# Editing a nanobody against an anti-sigma B factor antagonist

The target is an anti-sigma B factor antagonist from Xanthomonadales, possibly a single domain of that protein. The site spans several helices, nearby loops and a short stretch of strand.

Target sequence: MSSEPAARSDGTTVALTGPATLAAMDRLLAALPEQAEHLDLSAVERVDTAGLAAIADWLARIERSQGRRPQVHGQPPGLAALCKAYRIEPDFSDFP

Starting nanobody: QVQLVESGGGSAQPGGSLRLSCAVSGSTSSRLAMGWFRQAPGKQRELVARITIFAPNPNYADSVKGRFTISRDNGWNTVYLQSNSLKPEDSAVYYCNVISVPLGSFDPDEYWGQGTQVTVSS

Computed backbone of the complex, before any changes:
Amino acid sequence: MSSEPAARSDGTTVALTGPATLAAMDRLLAALPEQAEHLDLSAVERVDTAGLAAIADWLARIERSQGRRPQVHGQPPGLAALCKAYRIEPDFSDFP
Amino acid sequence: QVQLVESGGGSAQPGGSLRLSCAVSGSTSSRLAMGWFRQAPGKQRELVARITIFAPNPNYADSVKGRFTISRDNGWNTVYLQSNSLKPEDSAVYYCNVISVPLGSFDPDEYWGQGTQVTVSS
Repeated sequence: MSSEPAARSDGTTVALTGPATLAAMDRLLAALPEQAEHLDLSAVERVDTAGLAAIADWLARIERSQGRRPQVHGQPPGLAALCKAYRIEPDFSDFP
Repeated sequence: QVQLVESGGGSAQPGGSLRLSCAVSGSTSSRLAMGWFRQAPGKQRELVARITIFAPNPNYADSVKGRFTISRDNGWNTVYLQSNSLKPEDSAVYYCNVISVPLGSFDPDEYWGQGTQVTVSS
């Protein structure tokens, strides 16, 4: 993995790599495409709160333009801890 | 300033339905989670339904699964709770809850609405 964010798209799935952090913000925003049905975060090196906010904004923008939010996959380093700290955990019991 | 305004509460008969809405205004920063909590007199506030940015599906309390449906608009500015097959034990003040990153910050914060009363008669 390089220390620079990158995205690869097959037209439906966007696979993000590298850091999703404040330090990499301009490159992260430039790498994210304008169309997606899936966002794969499994190869992301790390996430901080700025990266989290940028991903959230991107998902909202795609949904506004396409009418459907991309589905998010993967648990990059740091994501679970951030979600717990800010009470945005995806899972609170037996939901699928 | 982020402001949350609930609406759609009121009275219902058992088996009836109500649709709650929460409009989120103010700050234009990222929304990370939206949901509904409720509090009956003498009880603790409890989760009813919640959408988070990374969950594939909404999370529901066991007591409302199959009866309540949470949804939101594409912009994350309004969250809804369609409350069907209402029971007297659903009577409570329902609170909108939002986790959002304030404009000019990178740290998420939590916001609560003023609450809207739902009363299901027996």

Numbering is sequential along each chain, without an antibody scheme. Structures and binding effects alike are computed, not measured. Each trial edits the binder and is compared with the template, the best design so far.

## Trial 1

How does F54L + F106Y compare with the starting design?

Prediction: It scores about the same, so the template stays. In CDR2, leucine keeps phenylalanine's contacts with target Leu52 and Leu79, trading Val72 and Cys83 for Phe95. In CDR3, tyrosine still meets target Leu22 and Ala50 but loses a backbone hydrogen bond to Thr49. Gains and losses may cancel.

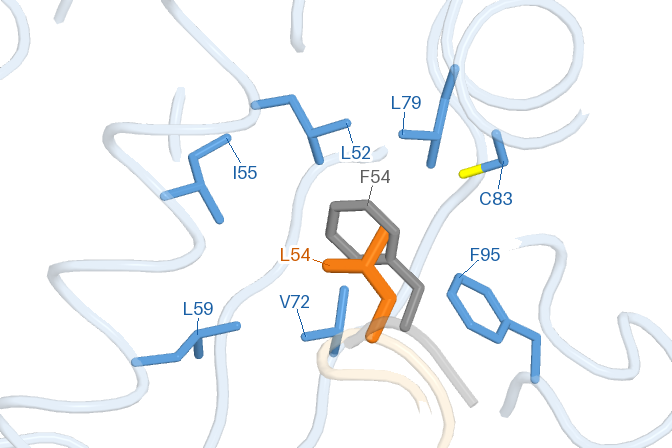
F54L beside target Leu52, Val72, Leu79, Cys83 and Phe95, with the old side chain gray, the new one orange and target residues blue. Throughout, dashed lines are the polar contacts of just the one model drawn; only those that persist from model to model count as bonds in the text.

## Trial 2

What does S30I + F106Y do?

Prediction: Predicted binding is stronger, and both edits enter the template. In CDR1, serine's hydrogen bonds to target Ala53 and Asp57 give way to isoleucine packing against Ala53, Ala56 and Asp57. A nonpolar side chain plausibly suits this alanine-rich helix face. Binder Tyr106 rests against target Leu22, Thr49 and Ala50, though neither edit is tested alone.

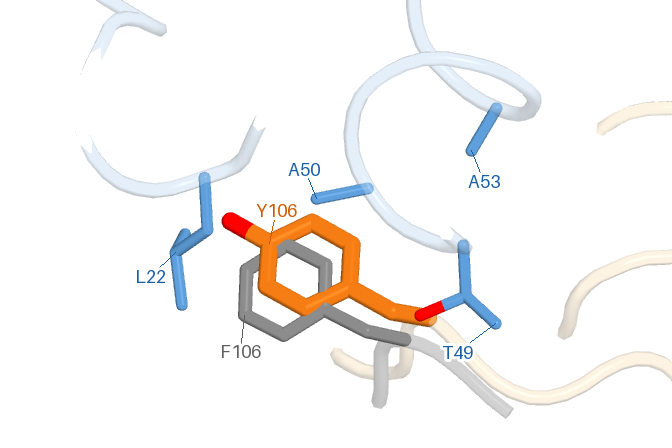
F106Y with target Leu22, Thr49, Ala50 and Ala53.

## Trial 3

Where does A55D + Y106L rank?

Prediction: It scores far below the template. Binder position 55 loses its contact with target Pro90 and brings a negative charge near Asp94, probably causing repulsion. Binder Leu106 keeps target Leu22 and gains Asp48 and backbone hydrogen bonds, but no longer covers Ala50.

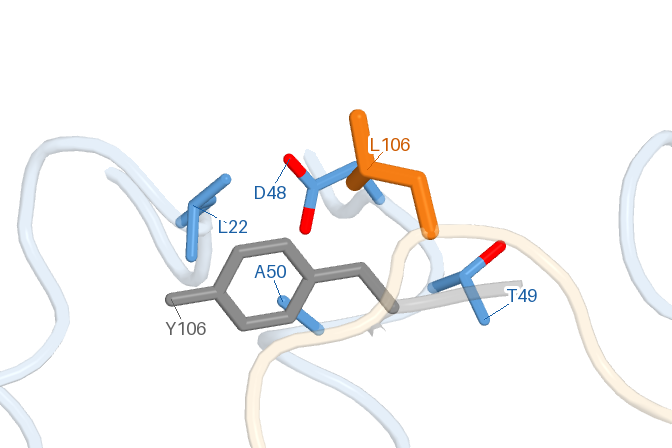
Y106L near target Leu22, Asp48, Thr49 and Ala50, with the old binder laid onto the new pose.

## Trial 4

What follows from L32F + N59F + I99H?

Prediction: The edits are predicted to destabilize the complex severely, and no reliable pose emerges. In the template, binder Leu32 and Ile99 both touch target Ile88, while binder Asn59 hydrogen-bonds to the backbone of target Pro90. Rings may fit this loop poorly, but the cause cannot be traced.

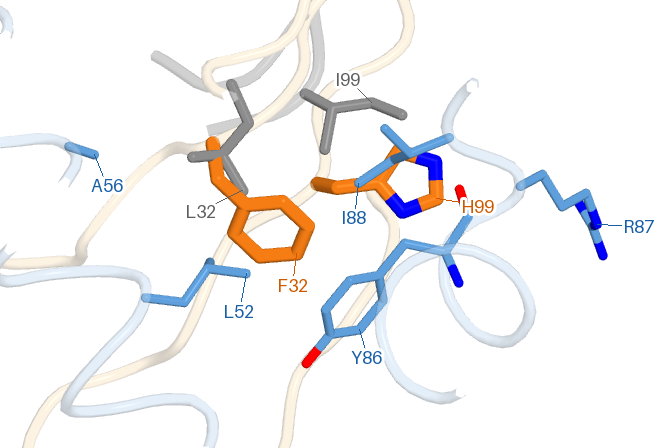
L32F + I99H with target Leu52, Tyr86, Arg87 and Ile88.

## Trial 5

How does I30H + I53W fare?

Prediction: Predicted binding is much weaker, and the binder's placement is uncertain. Both original isoleucines lie against target Ala56, with binder Ile53 also reaching target Leu59. A polar histidine and a bulky tryptophan may be poor replacements on this nonpolar surface.

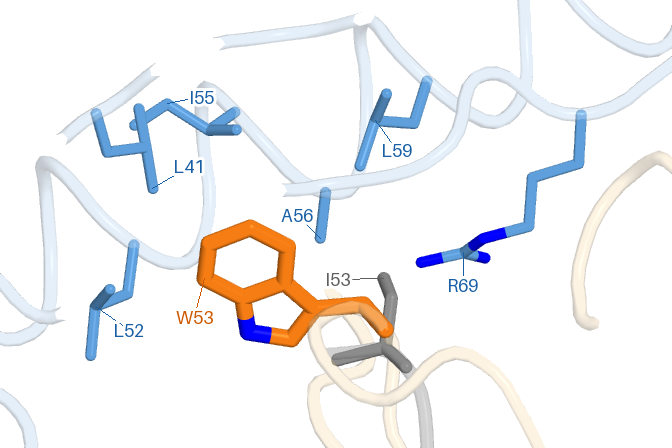
I53W among target Leu52, Ile55, Ala56, Leu59 and Arg69.

## Trial 6

What is the effect of L32M + A55Y + Y106D?

Prediction: The variant falls far below the template. Binder Met32 trades target Ile88 for Ala53. Binder Tyr55 reaches target Cys83 but loses the backbone hydrogen bond to Arg69. Binder Asp106 only grazes target Thr49 and Ala50 and leaves Leu22, as might be expected of a short, charged side chain replacing a ring.

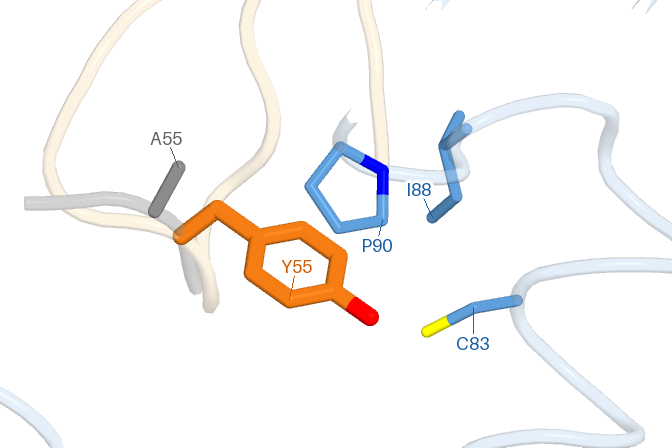
A55Y beside target Cys83, Ile88 and Pro90.

## Trial 7

How does I53V + E110T change predicted binding?

Prediction: It becomes much weaker. Valine, one carbon shorter than isoleucine, still touches target Ala56 but no longer reaches Leu59. In CDR3, neutral threonine cannot reproduce the salt bridge between binder Glu110 and target Arg87. Either loss could matter.

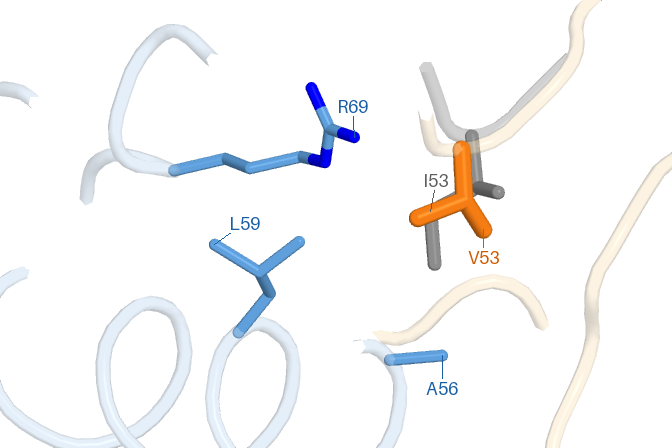
I53V with target Ala56, Leu59 and Arg69.

## Trial 8

Where does L32W + T52N land?

Prediction: It scores below the template. Tryptophan adds target Ala53, Ala56 and Tyr86 to leucine's contacts, and asparagine adds a hydrogen bond to the backbone of target Ile88. However, binder Ile30 leaves target Ala53, and framework contacts with target Phe92 and Phe95 disappear. The added bulk may displace neighbors.

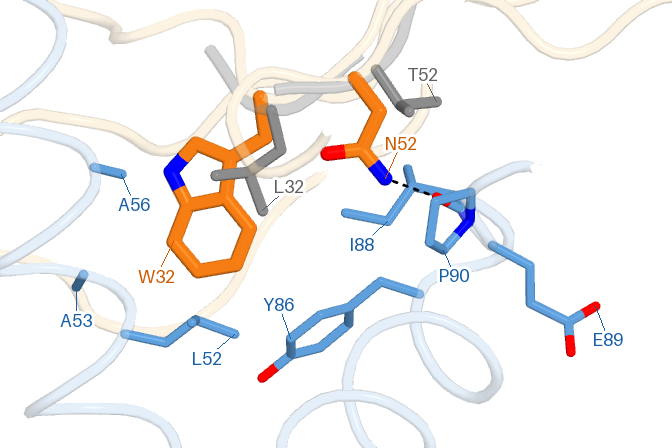
L32W + T52N near target Leu52, Ala53, Ala56, Tyr86 and Ile88.

## Trial 9

What happens with F54L + A55G + P56S?

Prediction: The trio is predicted to stabilize the complex and joins the template. Binder Leu54 keeps target Leu52, Val72 and Leu79 and gains Pro90, while giving up Ile55, Leu59 and Cys83. Glycine retains the backbone hydrogen bond to target Arg69. Serine hydrogen-bonds to target Gln71, where proline made little target contact, and binder Asn57 now bonds to target Asp94. A more flexible CDR2 may allow these polar contacts.

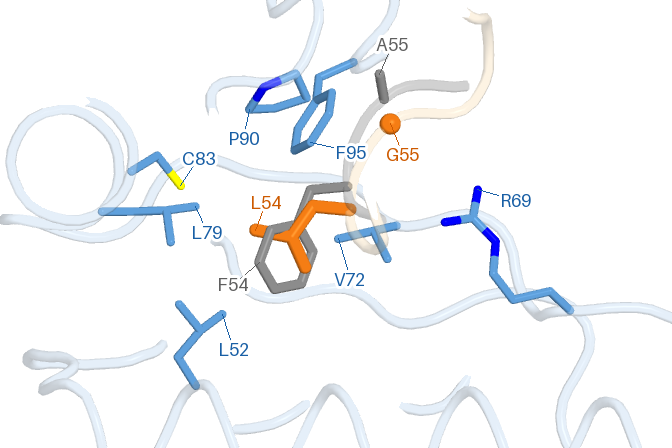
F54L + A55G among target Leu52, Arg69, Val72, Leu79 and Pro90.

## Trial 10

How does G55V + Y106W compare?

Prediction: Predicted binding is weaker. Valine adds contacts with target Pro90 and Phe95, and tryptophan extends to target Met25 and Ala53. Yet binder Ser56 loses its hydrogen bond to target Gln71. Branched valine may restrict the loop shape that glycine allows, although tryptophan's part is unknown.

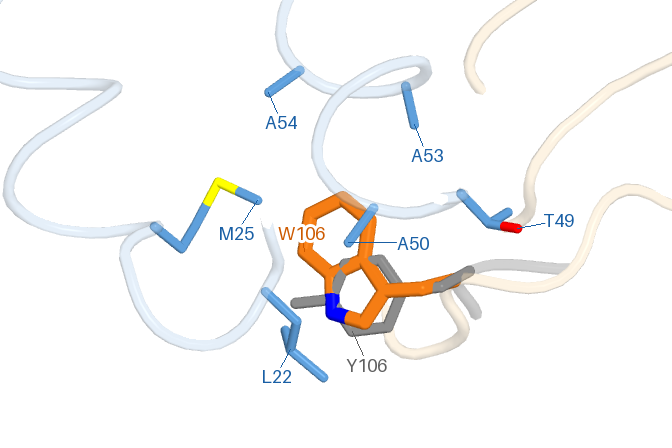
Y106W with target Leu22, Met25, Ala50 and Ala53.

## Trial 11

What does N57Y + I99W bring?

Prediction: The pair is predicted to destabilize the complex greatly. Tyrosine gives up asparagine's hydrogen bond to target Asp94 and only brushes Asp91. Tryptophan contacts target Tyr86 instead of Arg87 and Ile88, suggesting that it cannot fit where isoleucine sits.

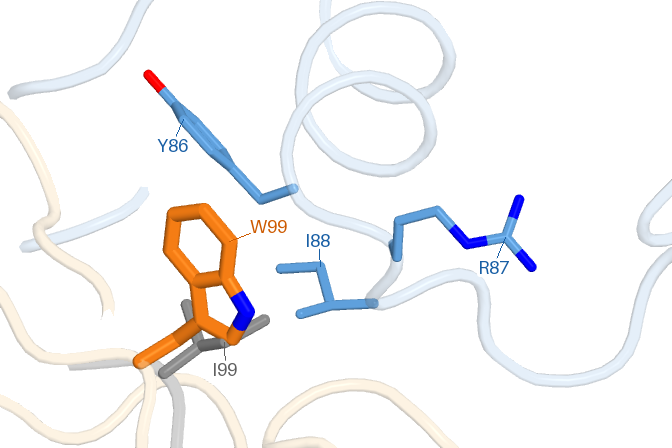
I99W beside target Tyr86, Arg87 and Ile88.

## Trial 12

How does R50N + V101I score?

Prediction: It scores above the template and replaces it. The contacts offer little explanation: binder position 50 hardly touches target Arg87 before or after, and position 101 stays against target Ala53. Removing a positive charge near that arginine may help, as may isoleucine's extra nonpolar surface.

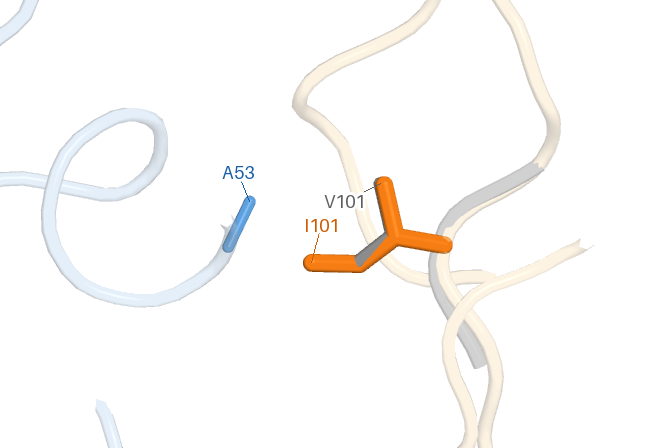
V101I beside target Ala53.

## Trial 13

What comes of S56Q + I99T + Y106D?

Prediction: Predicted binding is far weaker, with no dependable pose. The edits lengthen the binder's partner for target Gln71, put a smaller, polar residue at its contact with Arg87 and Ile88, and replace the ring covering Leu22 and Ala50 with a charge. Lost nonpolar packing is a plausible cause.

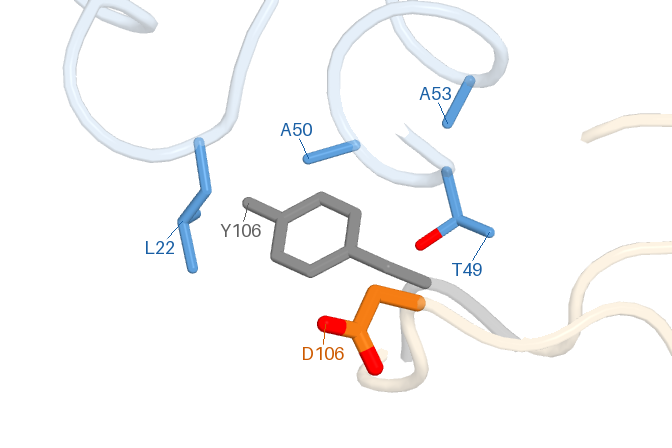
Y106D laid onto the template's pose, with target Leu22, Thr49, Ala50 and Ala53.

## Trial 14

Where does N59Q + I99W + P108N stand?

Prediction: It scores well below the template, a large drop. Glutamine loses asparagine's hydrogen bond to the backbone of target Glu89, and binder Asn108 loses proline's packing against target Tyr86. Tryptophan again contacts target Tyr86 and leaves Ile88. The binder's grip on this stretch appears to loosen at several points.

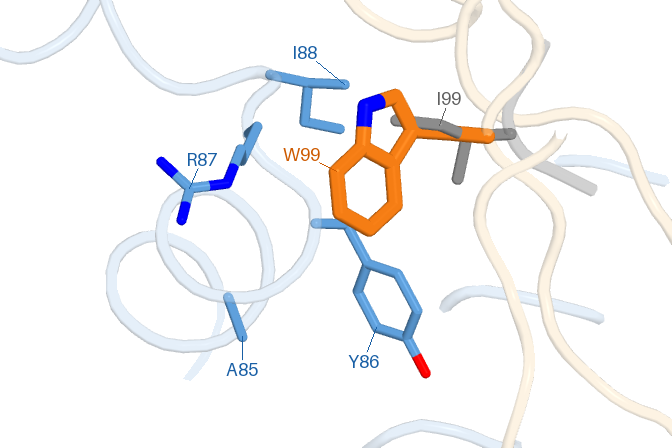
I99W with target Ala85, Tyr86, Arg87 and Ile88.

## Trial 15

What does T52M + N59H do to the complex?

Prediction: It is predicted to destabilize it severely, and the model settles on no clear pose. In the template, binder Thr52 touches target Ile88, and binder Asn59 bonds to the backbone of target Glu89. Larger side chains may not suit that close approach.

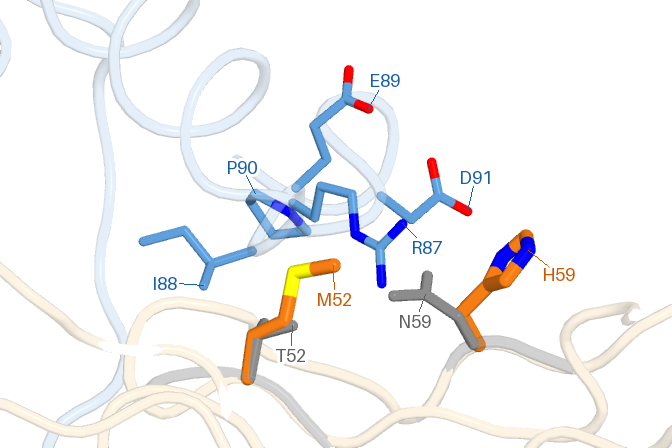
T52M + N59H laid onto the template's pose, near target Arg87, Ile88, Glu89 and Pro90.

## Trial 16

How does S56P + Y106K + E110K fare?

Prediction: The variant scores far lower, and its pose is unreliable. Proline lacks serine's hydroxyl for bonding to target Gln71, and binder Lys106 replaces a ring on a largely nonpolar patch. Binder Lys110 reverses the charge that pairs with target Arg87, probably turning attraction into repulsion.

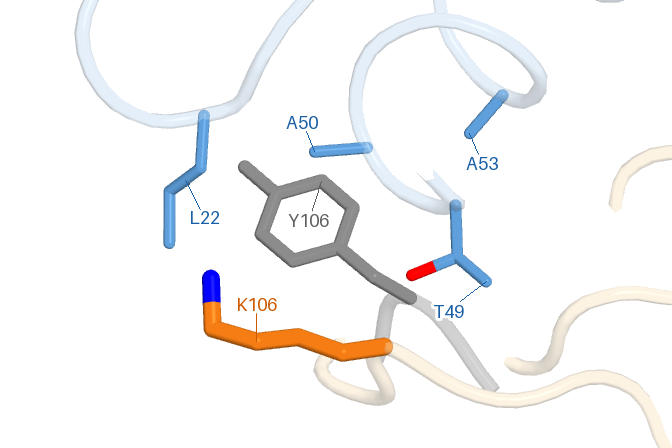
Y106K laid onto the template's pose, with target Leu22, Thr49, Ala50 and Ala53.

## Trial 17

What is the result of T52F + I99W?

Prediction: Predicted binding is much weaker, and no trustworthy pose is found. Both original binder side chains are compact and touch target Ile88. Two large rings could crowd that residue, although this remains a guess without a pose.

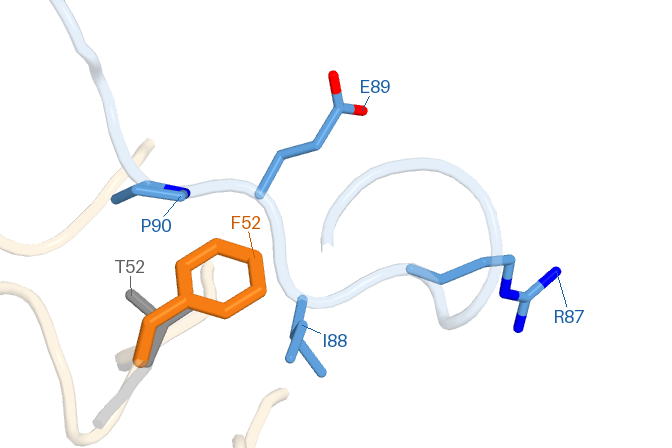
T52F laid onto the template's pose, near target Arg87, Ile88, Glu89 and Pro90.

## Trial 18

How does Y106T + P108I + E110W compare?

Prediction: It scores far below the template, and the binder shifts. Threonine keeps only a faint touch on target Thr49 from tyrosine's broad patch. Isoleucine packs against target Thr49 and Tyr86, while tryptophan meets Tyr86 and Arg87 without a salt bridge. Hydrogen bonds to target Asp94 and Glu89 also vanish, and the new packing apparently cannot compensate.

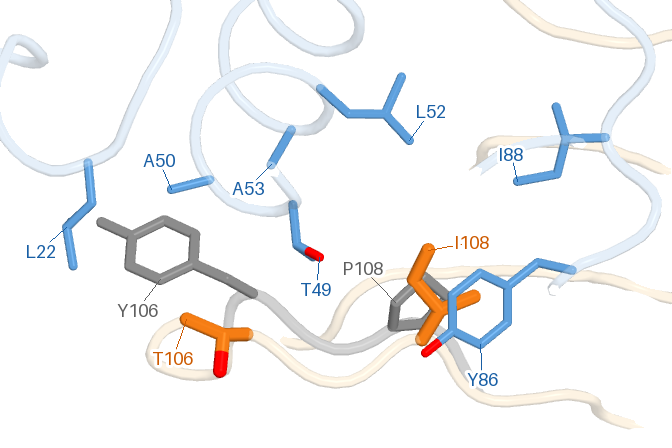
Y106T + P108I with target Leu22, Thr49, Ala50, Ala53 and Tyr86.

## Trial 19

What follows from T52K + N57S?

Prediction: The pair is predicted to destabilize the complex greatly. Serine preserves the hydrogen bond to target Asp94. Lysine keeps target Ile88 and bonds to the backbone of Glu89, but loses the backbone bond to Arg69. Binder Ser56 and Asn59 lose their hydrogen bonds too, suggesting that the long side chain unsettles CDR2.

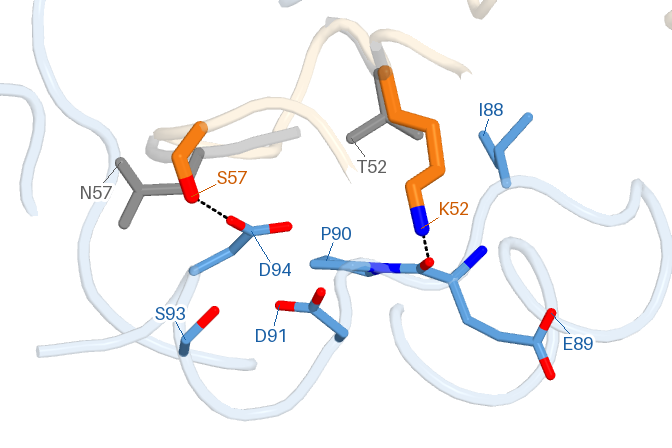
T52K + N57S near target Ile88, Glu89, Pro90 and Asp94.

## What this target wants from a binder

The best design comes from trial 12 and carries S30I + R50N + F54L + A55G + P56S + V101I + F106Y. Its predicted binding is much stronger than the starting nanobody's, and its interface is modelled with confidence.

Final sequence: QVQLVESGGGSAQPGGSLRLSCAVSGSTSIRLAMGWFRQAPGKQRELVANITILGSNPNYADSVKGRFTISRDNGWNTVYLQSNSLKPEDSAVYYCNVISIPLGSYDPDEYWGQGTQVTVSS

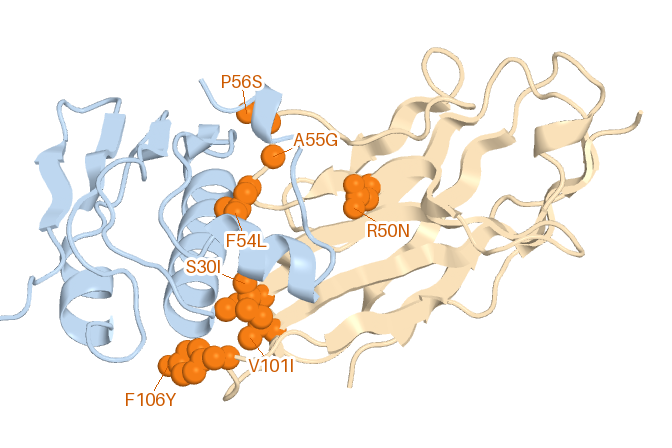
The final complex, with the target pale blue, the binder pale orange and side chains that differ from the start as orange spheres.

Every trial combines edits, so preferences at single positions are inferences. The predictions favor medium-sized nonpolar binder side chains on the target's helices: Ile30 and Ile101 against target Ala53, Ile53 against target Ala56 and Leu59, and Leu54 against target Val72 and Leu79. Binder position 106 suits a ring, preferably of tyrosine's size, over target Leu22, Thr49 and Ala50. Binder Leu32, Ala33, Thr52 and Ile99 fit around target Ile88, and binder Pro108 rests on target Tyr86.

They also favor a CDR2 with small or polar residues at positions 55 to 57. Its backbone bonds to target Arg69, while binder Ser56, Asn57 and Asn59 bond to target Gln71, Asp94 and the Glu89 backbone, respectively. Binder Glu110 supplies a negative partner for target Arg87, and neutral Asn50 may suit that neighborhood. Framework Arg72 pairs with target Glu63, though no trial tests it.

The predictions argue against enlarging binder positions 32, 52, 59 and 99, adding bulk or negative charge at 55, putting small or charged residues at 106, and removing the acid at 110. Extra contacts at an edited position often come with losses nearby, so each edit is best judged across the whole interface.